Shaping an antibody against a mycobacterial DUF3168 protein

A site made of a helix end and a glycine-containing loop poses an awkward chemical problem: much of its surface is backbone or small side chains, with charged groups around the edges. A binder has to fit closely while finding partners for the polar atoms it covers. The target here was a DUF3168 domain-containing protein from Mycolicibacterium, possibly one domain of a longer chain.

Target sequence: MTVVAPDVEELAKGCTADALAGQGLSWPVKDRTPDPRPARFVKLIVTGGRKGNLRIAQYLVTARVHTPLGEAAECGRVAREIAGALEWASETDSPVARTNVESCARLDDPDLKETAVYQVVVSWLIAIPV

The starting binder was an antibody Fv with these variable domains: VH: QVQLVQSGAEVKKPGSSVKVSCKASGYTFTGYNLHWVRQAPGQGLEWMGWINPYEGETQYNEKFKGRVTITADKSTSTAYMELSSLRSEDTAVYYCARADGGLKYWGQGTTVTVSS VL: DIQMTQSPSSLSASVGDRVTITCKASQNINYYLAWYQQKPGKAPKSLISSRNTLHSGVPSRFSGSGSGTDFTLTISSLQPEDFATYFCQQYINRRWTFGQGTKVEIK

Here is the predicted structure of the unmutated complex.
Amino acid sequence: MTVVAPDVEELAKGCTADALAGQGLSWPVKDRTPDPRPARFVKLIVTGGRKGNLRIAQYLVTARVHTPLGEAAECGRVAREIAGALEWASETDSPVARTNVESCARLDDPDLKETAVYQVVVSWLIAIPV
Amino acid sequence: QVQLVQSGAEVKKPGSSVKVSCKASGYTFTGYNLHWVRQAPGQGLEWMGWINPYEGETQYNEKFKGRVTITADKSTSTAYMELSSLRSEDTAVYYCARADGGLKYWGQGTTVTVSS
Amino acid sequence: DIQMTQSPSSLSASVGDRVTITCKASQNINYYLAWYQQKPGKAPKSLISSRNTLHSGVPSRFSGSGSGTDFTLTISSLQPEDFATYFCQQYINRRWTFGQGTKVEIK
């Protein structure tokens, strides 16, 4: 019987959106830059899916938090909340078995001179039902 | 400074609807979720739901799902809460609130009285 | 939904007393807990977020502690203006819930 893997991208978007809602923020969480581009948003990308065995797979969740340049302190604070929420996913009733925050740091983007960007990278170990 | 100004008191008959407004100022309206909380006389606080005014997404307390509708008008920076099929137990003060790590900014409250 | 249970539902205390109010979550909410103070006829006032972060203007006699499922609000030396009802509230997910409240009264 073929078992369909969880939609890890949707799970990561949900975790990130919950962190923003917990801060009272209405910032969109998207897998590509929205058009028109909002001043404040999170670009979220999930990579990996390499299986360690039939029951586990490893993913890398990358969130890039964007704000106006003058709000860099808030950008960093929100990035740290997102990192914490993605890390917390292993403590919830979810297929996320283990988490590790790999980085949470300012990311200069030479194409976005008026924008502060922080990048969060969290590894997720996903339990796949068999 | 952040301000939330609500519409005035309402007296309604059972079975009717009420729509309470909340005018926001002093911040970027579409950047923050706006919540509705009610308090019946002598009772505690009851979370009703929130709206994300950027995309229009809502979340509702299951108790009110089907009777409550939360909306937002970006052009006037105003949120609305409409409660239908009113009952006497819906008599309460209704608050709008904006989060900042919890519900930091509160409207003055709108008293809704449901009586025959 | 996550249920929040406060204890006690009411208490009587004197000025200068140390007051402790507890809040228990039905599941682990990490540190995503807020405390509110409400006086009769007024909107609630936010005191604490993230279990232990005081909001600006809140006196230092207020403190919060705990994690996971068990949380505490402490008033180290109760003042006349502290007689009010106190609520806890969780915000770990999109569906927020309040405790039932604890009324602090003059003895």

HC and LC mark the antibody's heavy and light chains, each numbered sequentially, and residues without either label belong to the target. Every structure and effect described here was computed, not measured.

At the start, HC Gly31, Tyr32 and Asn33 in CDR-H1 lay along the target loop from Gly24 to Ser26, hydrogen bonding largely through their backbone. In CDR-H2, HC Tyr54 rested on Pro28 and Pro38, and HC Glu55 formed a salt bridge with Lys30. The light chain met helical parts of the target: LC Asn28 and Asn30 lay against Trp88, LC Tyr91 and Trp96 covered Gly22, and LC Arg94 paired with Asp18. Each variant was compared with the working design, meaning the best one found up to that point.

LC Tyr31Phe/Arg94His ranked far worse than the starting design. LC residue 31 only grazed Glu81, with or without its hydroxyl. In CDR-L3, histidine still touched and hydrogen bonded to Asp18, but the salt bridge was gone. Histidine is shorter than arginine and mostly neutral, so the lost charge pair was the likelier cause, although the two substitutions were not separated.

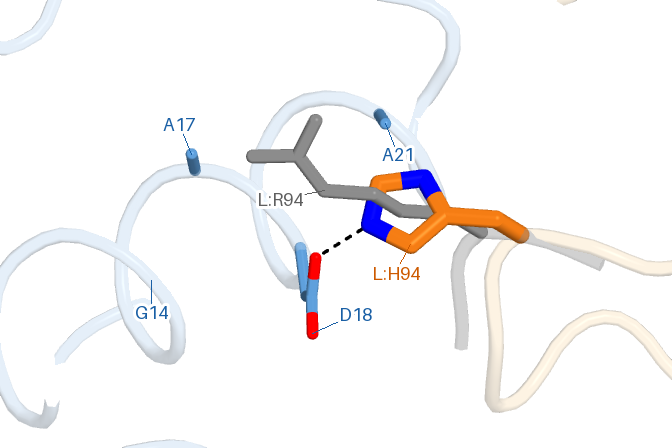
LC Arg94His near Asp18, with the old side chain in gray, the new one in orange and target residues in blue. Each close-up shows one of several predicted models, with close polar atoms joined by dashes; the text follows the consensus of the predictions, so the two can differ.

HC Tyr54Asn/LC Arg94Tyr brought a large predicted loss. It removed both the ring that lay on Pro28 and Pro38 and the positive charge facing Asp18. The complex could not be modelled with confidence, so there were no reliable new contacts to interpret.

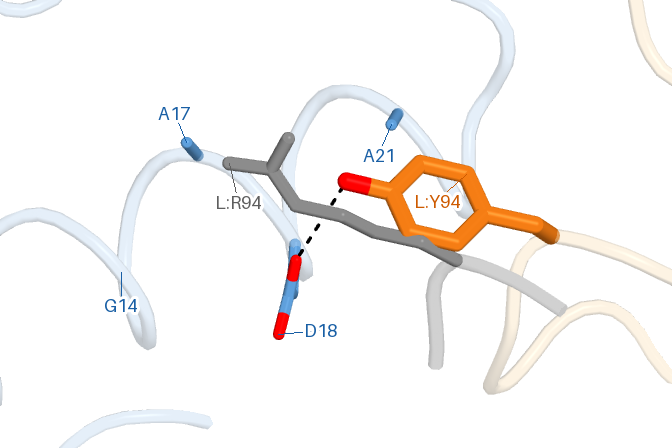
LC Arg94Tyr beside Gly14, Ala17, Asp18 and Ala21.

HC Ala99Trp/LC Ile92Leu was predicted to be very damaging. In CDR-H3, alanine had hardly reached Gln23 and Gly24, whereas tryptophan pressed against both and hydrogen bonded to the Gln23 backbone. LC Leu92 kept a faint contact with Trp88 and lost one with Asp18. These contacts did not explain the result, though the indole may have been too bulky for the space.

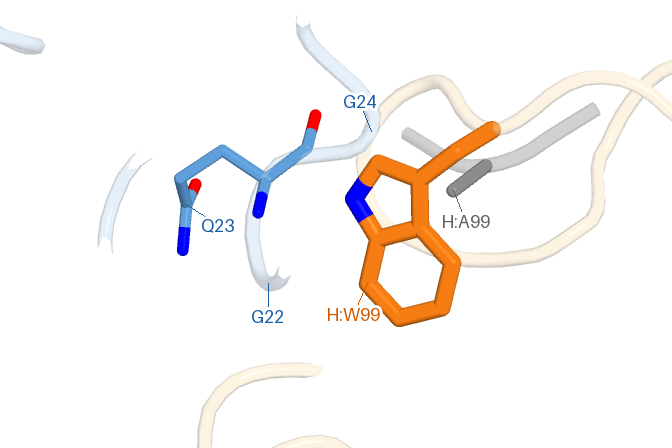
HC Ala99Trp beside Gly22, Gln23 and Gly24.

HC Thr30Asn/Glu55Met ranked worse. HC residue 30 remained at the fringe of Ser26, while methionine, which has no charge, merely brushed Lys30 where glutamate had formed a salt bridge. New contacts elsewhere, including a salt bridge between HC Asp100 and Arg77, evidently did not compensate. This suggested that Lys30 was better served by an acidic partner.

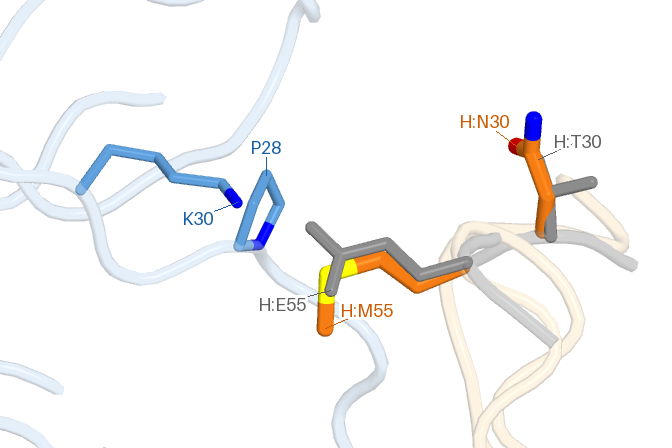
HC Thr30Asn/Glu55Met with Pro28 and Lys30.

A predicted loss also followed LC Asn28Leu/Asn30Asp/Asn93Ser. The new leucine and aspartate in CDR-L1 still lay against Trp88, and LC Ser93 gave up a marginal contact with Asp18. Across the interface, HC Asn33 lost its hydrogen bonds to Ser26 while neighbouring backbone groups gained others. A carboxylate may be a poor match for an indole surface, but no one substitution could be blamed.

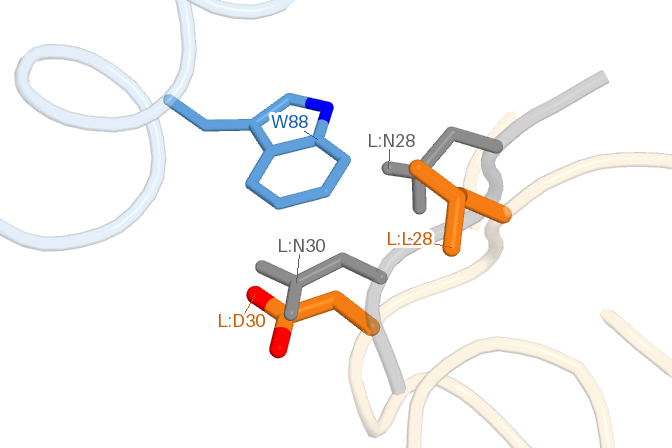
LC Asn28Leu/Asn30Asp beside Trp88.

LC Arg94Tyr on its own ranked far worse, and again no dependable binding geometry emerged. This substitution was therefore enough to produce a loss like that seen when it accompanied HC Tyr54Asn. Tyrosine can donate a hydrogen bond, but it cannot balance the charge of Asp18, which pointed to the salt bridge as an anchor.

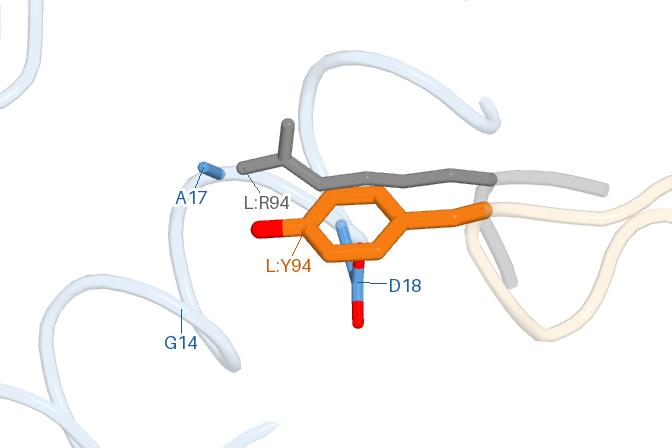
LC Arg94Tyr with Gly14, Ala17 and Asp18.

For HC Glu55Phe/LC Asn28Leu/Arg94Lys, the prediction was a large loss. The binder's placement was too uncertain to assign contacts. Phenylalanine removed the acid facing Lys30, leucine replaced an amide at Trp88, and lysine kept the charge facing Asp18 without arginine's flat guanidinium group, which can engage both oxygens of a carboxylate. With both salt-bridging residues changed, it remained open whether lysine alone could serve.

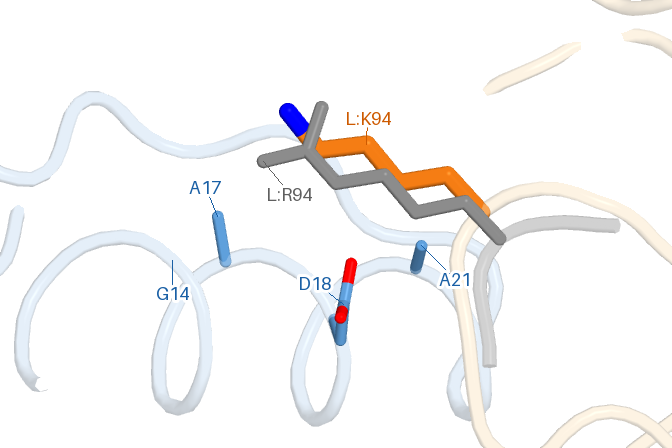
LC Arg94Lys near Gly14, Ala17, Asp18 and Ala21.

HC Ala99Val was predicted to be advantageous and became the working design. Valine's two additional methyl groups turned a glancing approach to Gln23 and Gly24 into real packing. Set beside the tryptophan variant, this suggested a small gap that alanine underfilled and that a compact branched side chain could occupy without crowding.

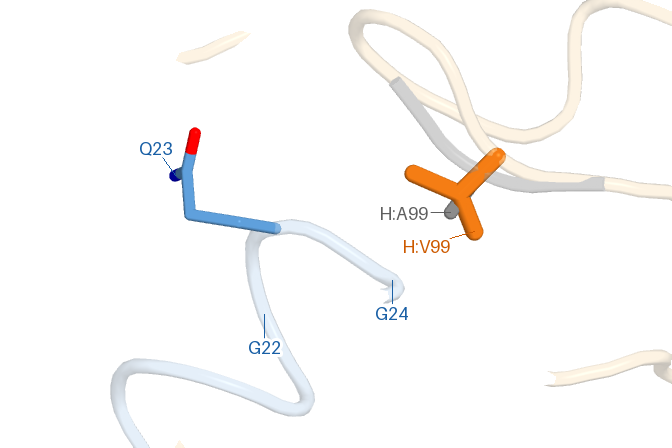
HC Ala99Val with Gly22, Gln23 and Gly24.

Adding HC Asn33Leu/LC His55Gln gave a predicted gain, and both substitutions were carried forward. Asparagine had touched Gly24 and hydrogen bonded to Ser26. Leucine gave up the bonds to Ser26 but spread across Ala21, Gly24, Leu25 and Ser26, keeping the backbone hydrogen bond with Gly24. Meanwhile, the backbone of HC Thr30 and Gly31 picked up hydrogen bonds to Ser26, so the serine still had polar partners. LC residue 55 made no lasting target contact in either form, which made the broader nonpolar packing the more plausible explanation, though it was not tested alone.

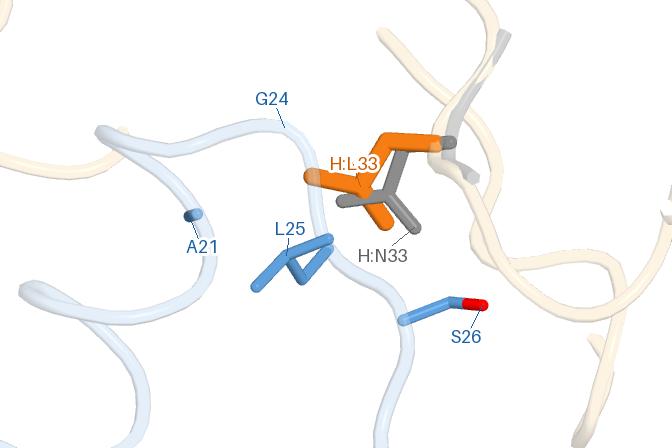
HC Asn33Leu beside Ala21, Gly24, Leu25 and Ser26.

HC Gly31Ala/Pro53Thr/LC Tyr91Asn ranked better and was adopted as the working design. HC Ala31 retained the backbone bonds to Ser26 and added one to Trp27. HC Thr53 hydrogen bonded to Ser26, which proline, lacking a donor, had only skimmed. LC Asn91 exchanged the tyrosine's packing on Gly22 for a hydrogen bond to that residue's backbone. Elsewhere, HC Tyr54 settled against Ser26 and LC Trp96 against Gly22, while LC Arg94 drew away from Ala17 and Ala21. Better pairing of the target's exposed polar atoms was a reasonable explanation, but the credit belonged to the set.

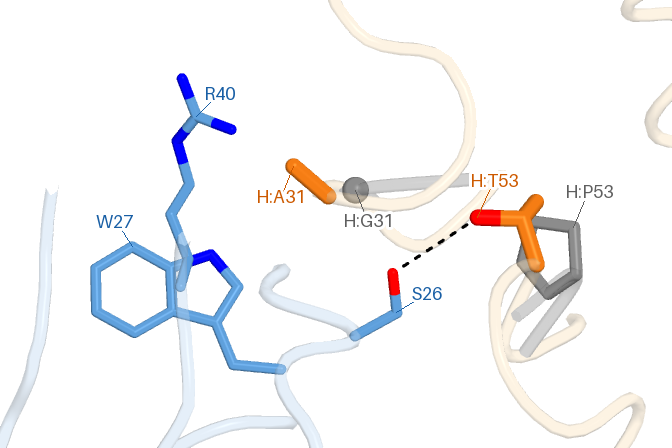
HC Gly31Ala/Pro53Thr with Ser26, Trp27 and Arg40.

LC Arg51Ala/Trp96Phe was predicted to be damaging. LC residue 51, in CDR-L2, had no stable contact with the target before or after. Tryptophan had covered Gly22, whereas the smaller phenylalanine barely reached it or Ala21. Glycine leaves the helix backbone open to a broad, flat ring, so lost coverage may have mattered, as might an indirect effect of removing the arginine.

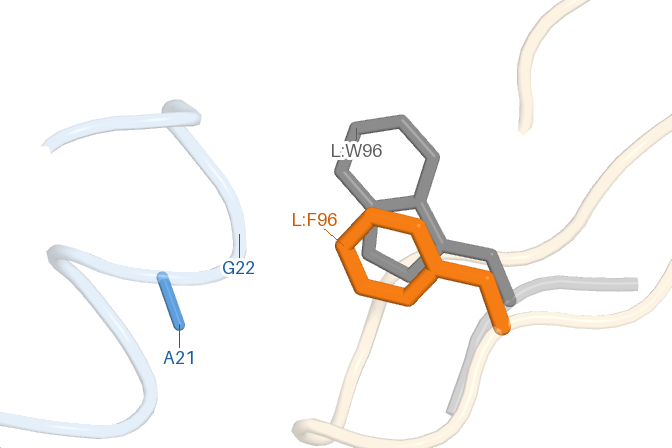
LC Trp96Phe near Ala21 and Gly22.

HC Lys104Phe/LC Arg51Ala ranked far worse, although neither position held a steady target contact in either form. The changes appeared elsewhere: HC Thr53 and Tyr54 lost their contacts with Ser26, HC Val99 left Gln23, and HC Asp100 came close to the like-charged Glu74. New hydrogen bonds to the backbone of Gln23 and Ser26 did not offset this. Removing two positive residues may have altered loop shape or charge balance. Because LC Arg51Ala was shared with the preceding variant, it could have contributed to both losses.

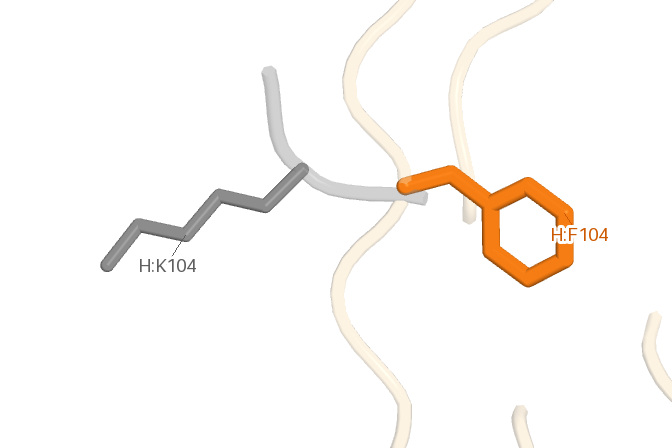
HC Lys104Phe, with no target residue close enough to be drawn.

LC Tyr32Lys/Ile92Phe/Asn93Gly was predicted to be tolerated, ranking about level with the working design, which stayed unchanged. Lysine formed a salt bridge with Glu81, which tyrosine had scarcely touched, and LC Tyr31 gained a hydrogen bond to the same glutamate. Phenylalanine packed against Trp88 more fully than isoleucine had, and LC residue 93 stayed clear of the target. The added contacts thus brought no net benefit. An exposed salt bridge may barely repay the water it displaces, or glycine's flexibility may have cancelled a gain.

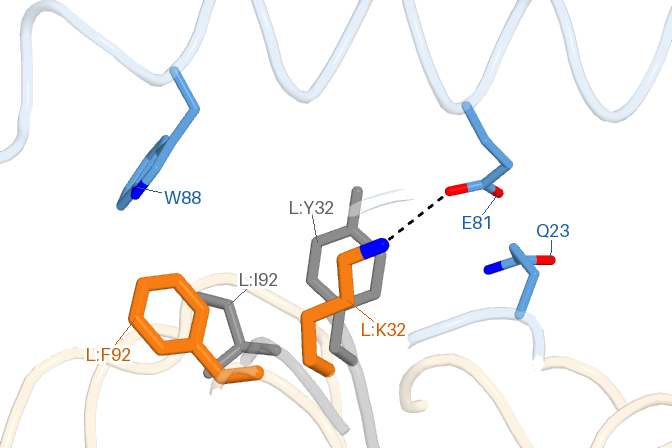
LC Tyr32Lys/Ile92Phe with Gln23, Glu81 and Trp88.

HC Tyr32Ser produced a predicted loss. The backbone hydrogen bond to Ser26 survived, as it needed no particular side chain, but the packing against Leu25 disappeared. This single substitution indicated that the ring's cover of that nonpolar side chain was worth keeping.

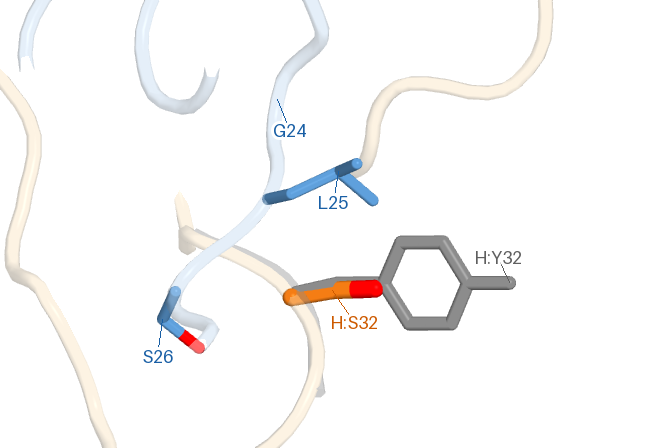
HC Tyr32Ser beside Gly24, Leu25 and Ser26.

HC Tyr54Arg ranked worse. Tyrosine had spanned Ser26, Pro28 and Pro38, while arginine kept only the packing on Pro28 and added a hydrogen bond to the Ser26 backbone. The HC Thr53 bond to Ser26 and the HC Glu55 salt bridge with Lys30 were also lost. Proline rings pack well against aromatic faces, and a flexible cation near Lys30 probably suited this patch less well.

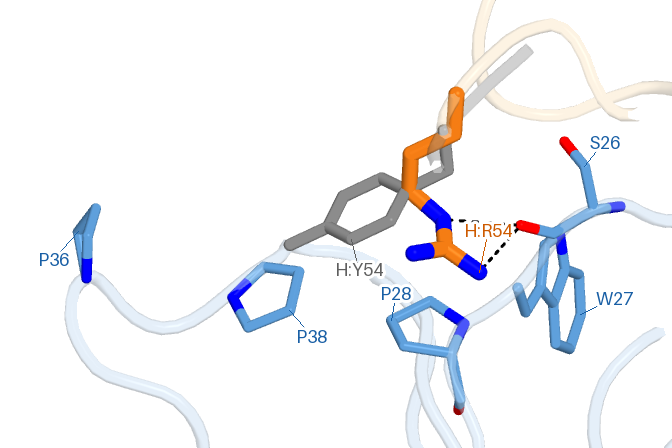
HC Tyr54Arg with Ser26, Trp27, Pro28, Pro36 and Pro38.

The best design overall carried HC Gly31Ala/Asn33Leu/Pro53Thr/Ala99Val and LC His55Gln/Tyr91Asn. It ranked far better than the start, and its interface was modelled with confidence.

Final sequences: VH: QVQLVQSGAEVKKPGSSVKVSCKASGYTFTAYLLHWVRQAPGQGLEWMGWINTYEGETQYNEKFKGRVTITADKSTSTAYMELSSLRSEDTAVYYCARVDGGLKYWGQGTTVTVSS VL: DIQMTQSPSSLSASVGDRVTITCKASQNINYYLAWYQQKPGKAPKSLISSRNTLQSGVPSRFSGSGSGTDFTLTISSLQPEDFATYFCQQNINRRWTFGQGTKVEIK

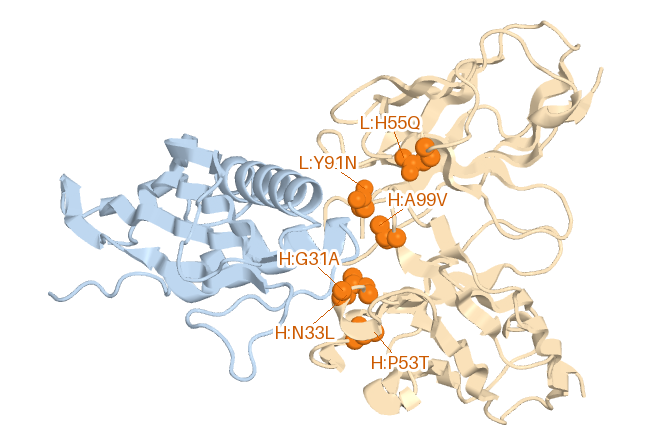
The final complex, with the target in pale blue, the binder in pale orange and side chains that differ from the start as orange spheres.

Taken together, the predictions favored a binder that gripped the stretch from Gly22 to Ser26 and held a complementary charge on either side: arginine at LC 94 for Asp18 and, less firmly established, glutamate at HC 55 for Lys30. Between them, they favored backbone hydrogen bonds from CDR-H1, compact nonpolar side chains at HC 33 and 99, and small polar ones at HC 53 and LC 91, though of these side chains only HC Val99 was tested alone. Aromatic rings were preferred at HC 32 over Leu25, at HC 54 over the prolines and probably at LC 96 over Gly22, with the asparagines at LC 28 and 30 left against Trp88.

The predictions argued against replacing LC Arg94, shrinking the rings at HC 32 or LC 96, or putting a positive charge at HC 54. More tentatively, they disfavored great bulk at HC 99 and removal of the basic residues at HC 104 and LC 51, even though neither steadily touched the target.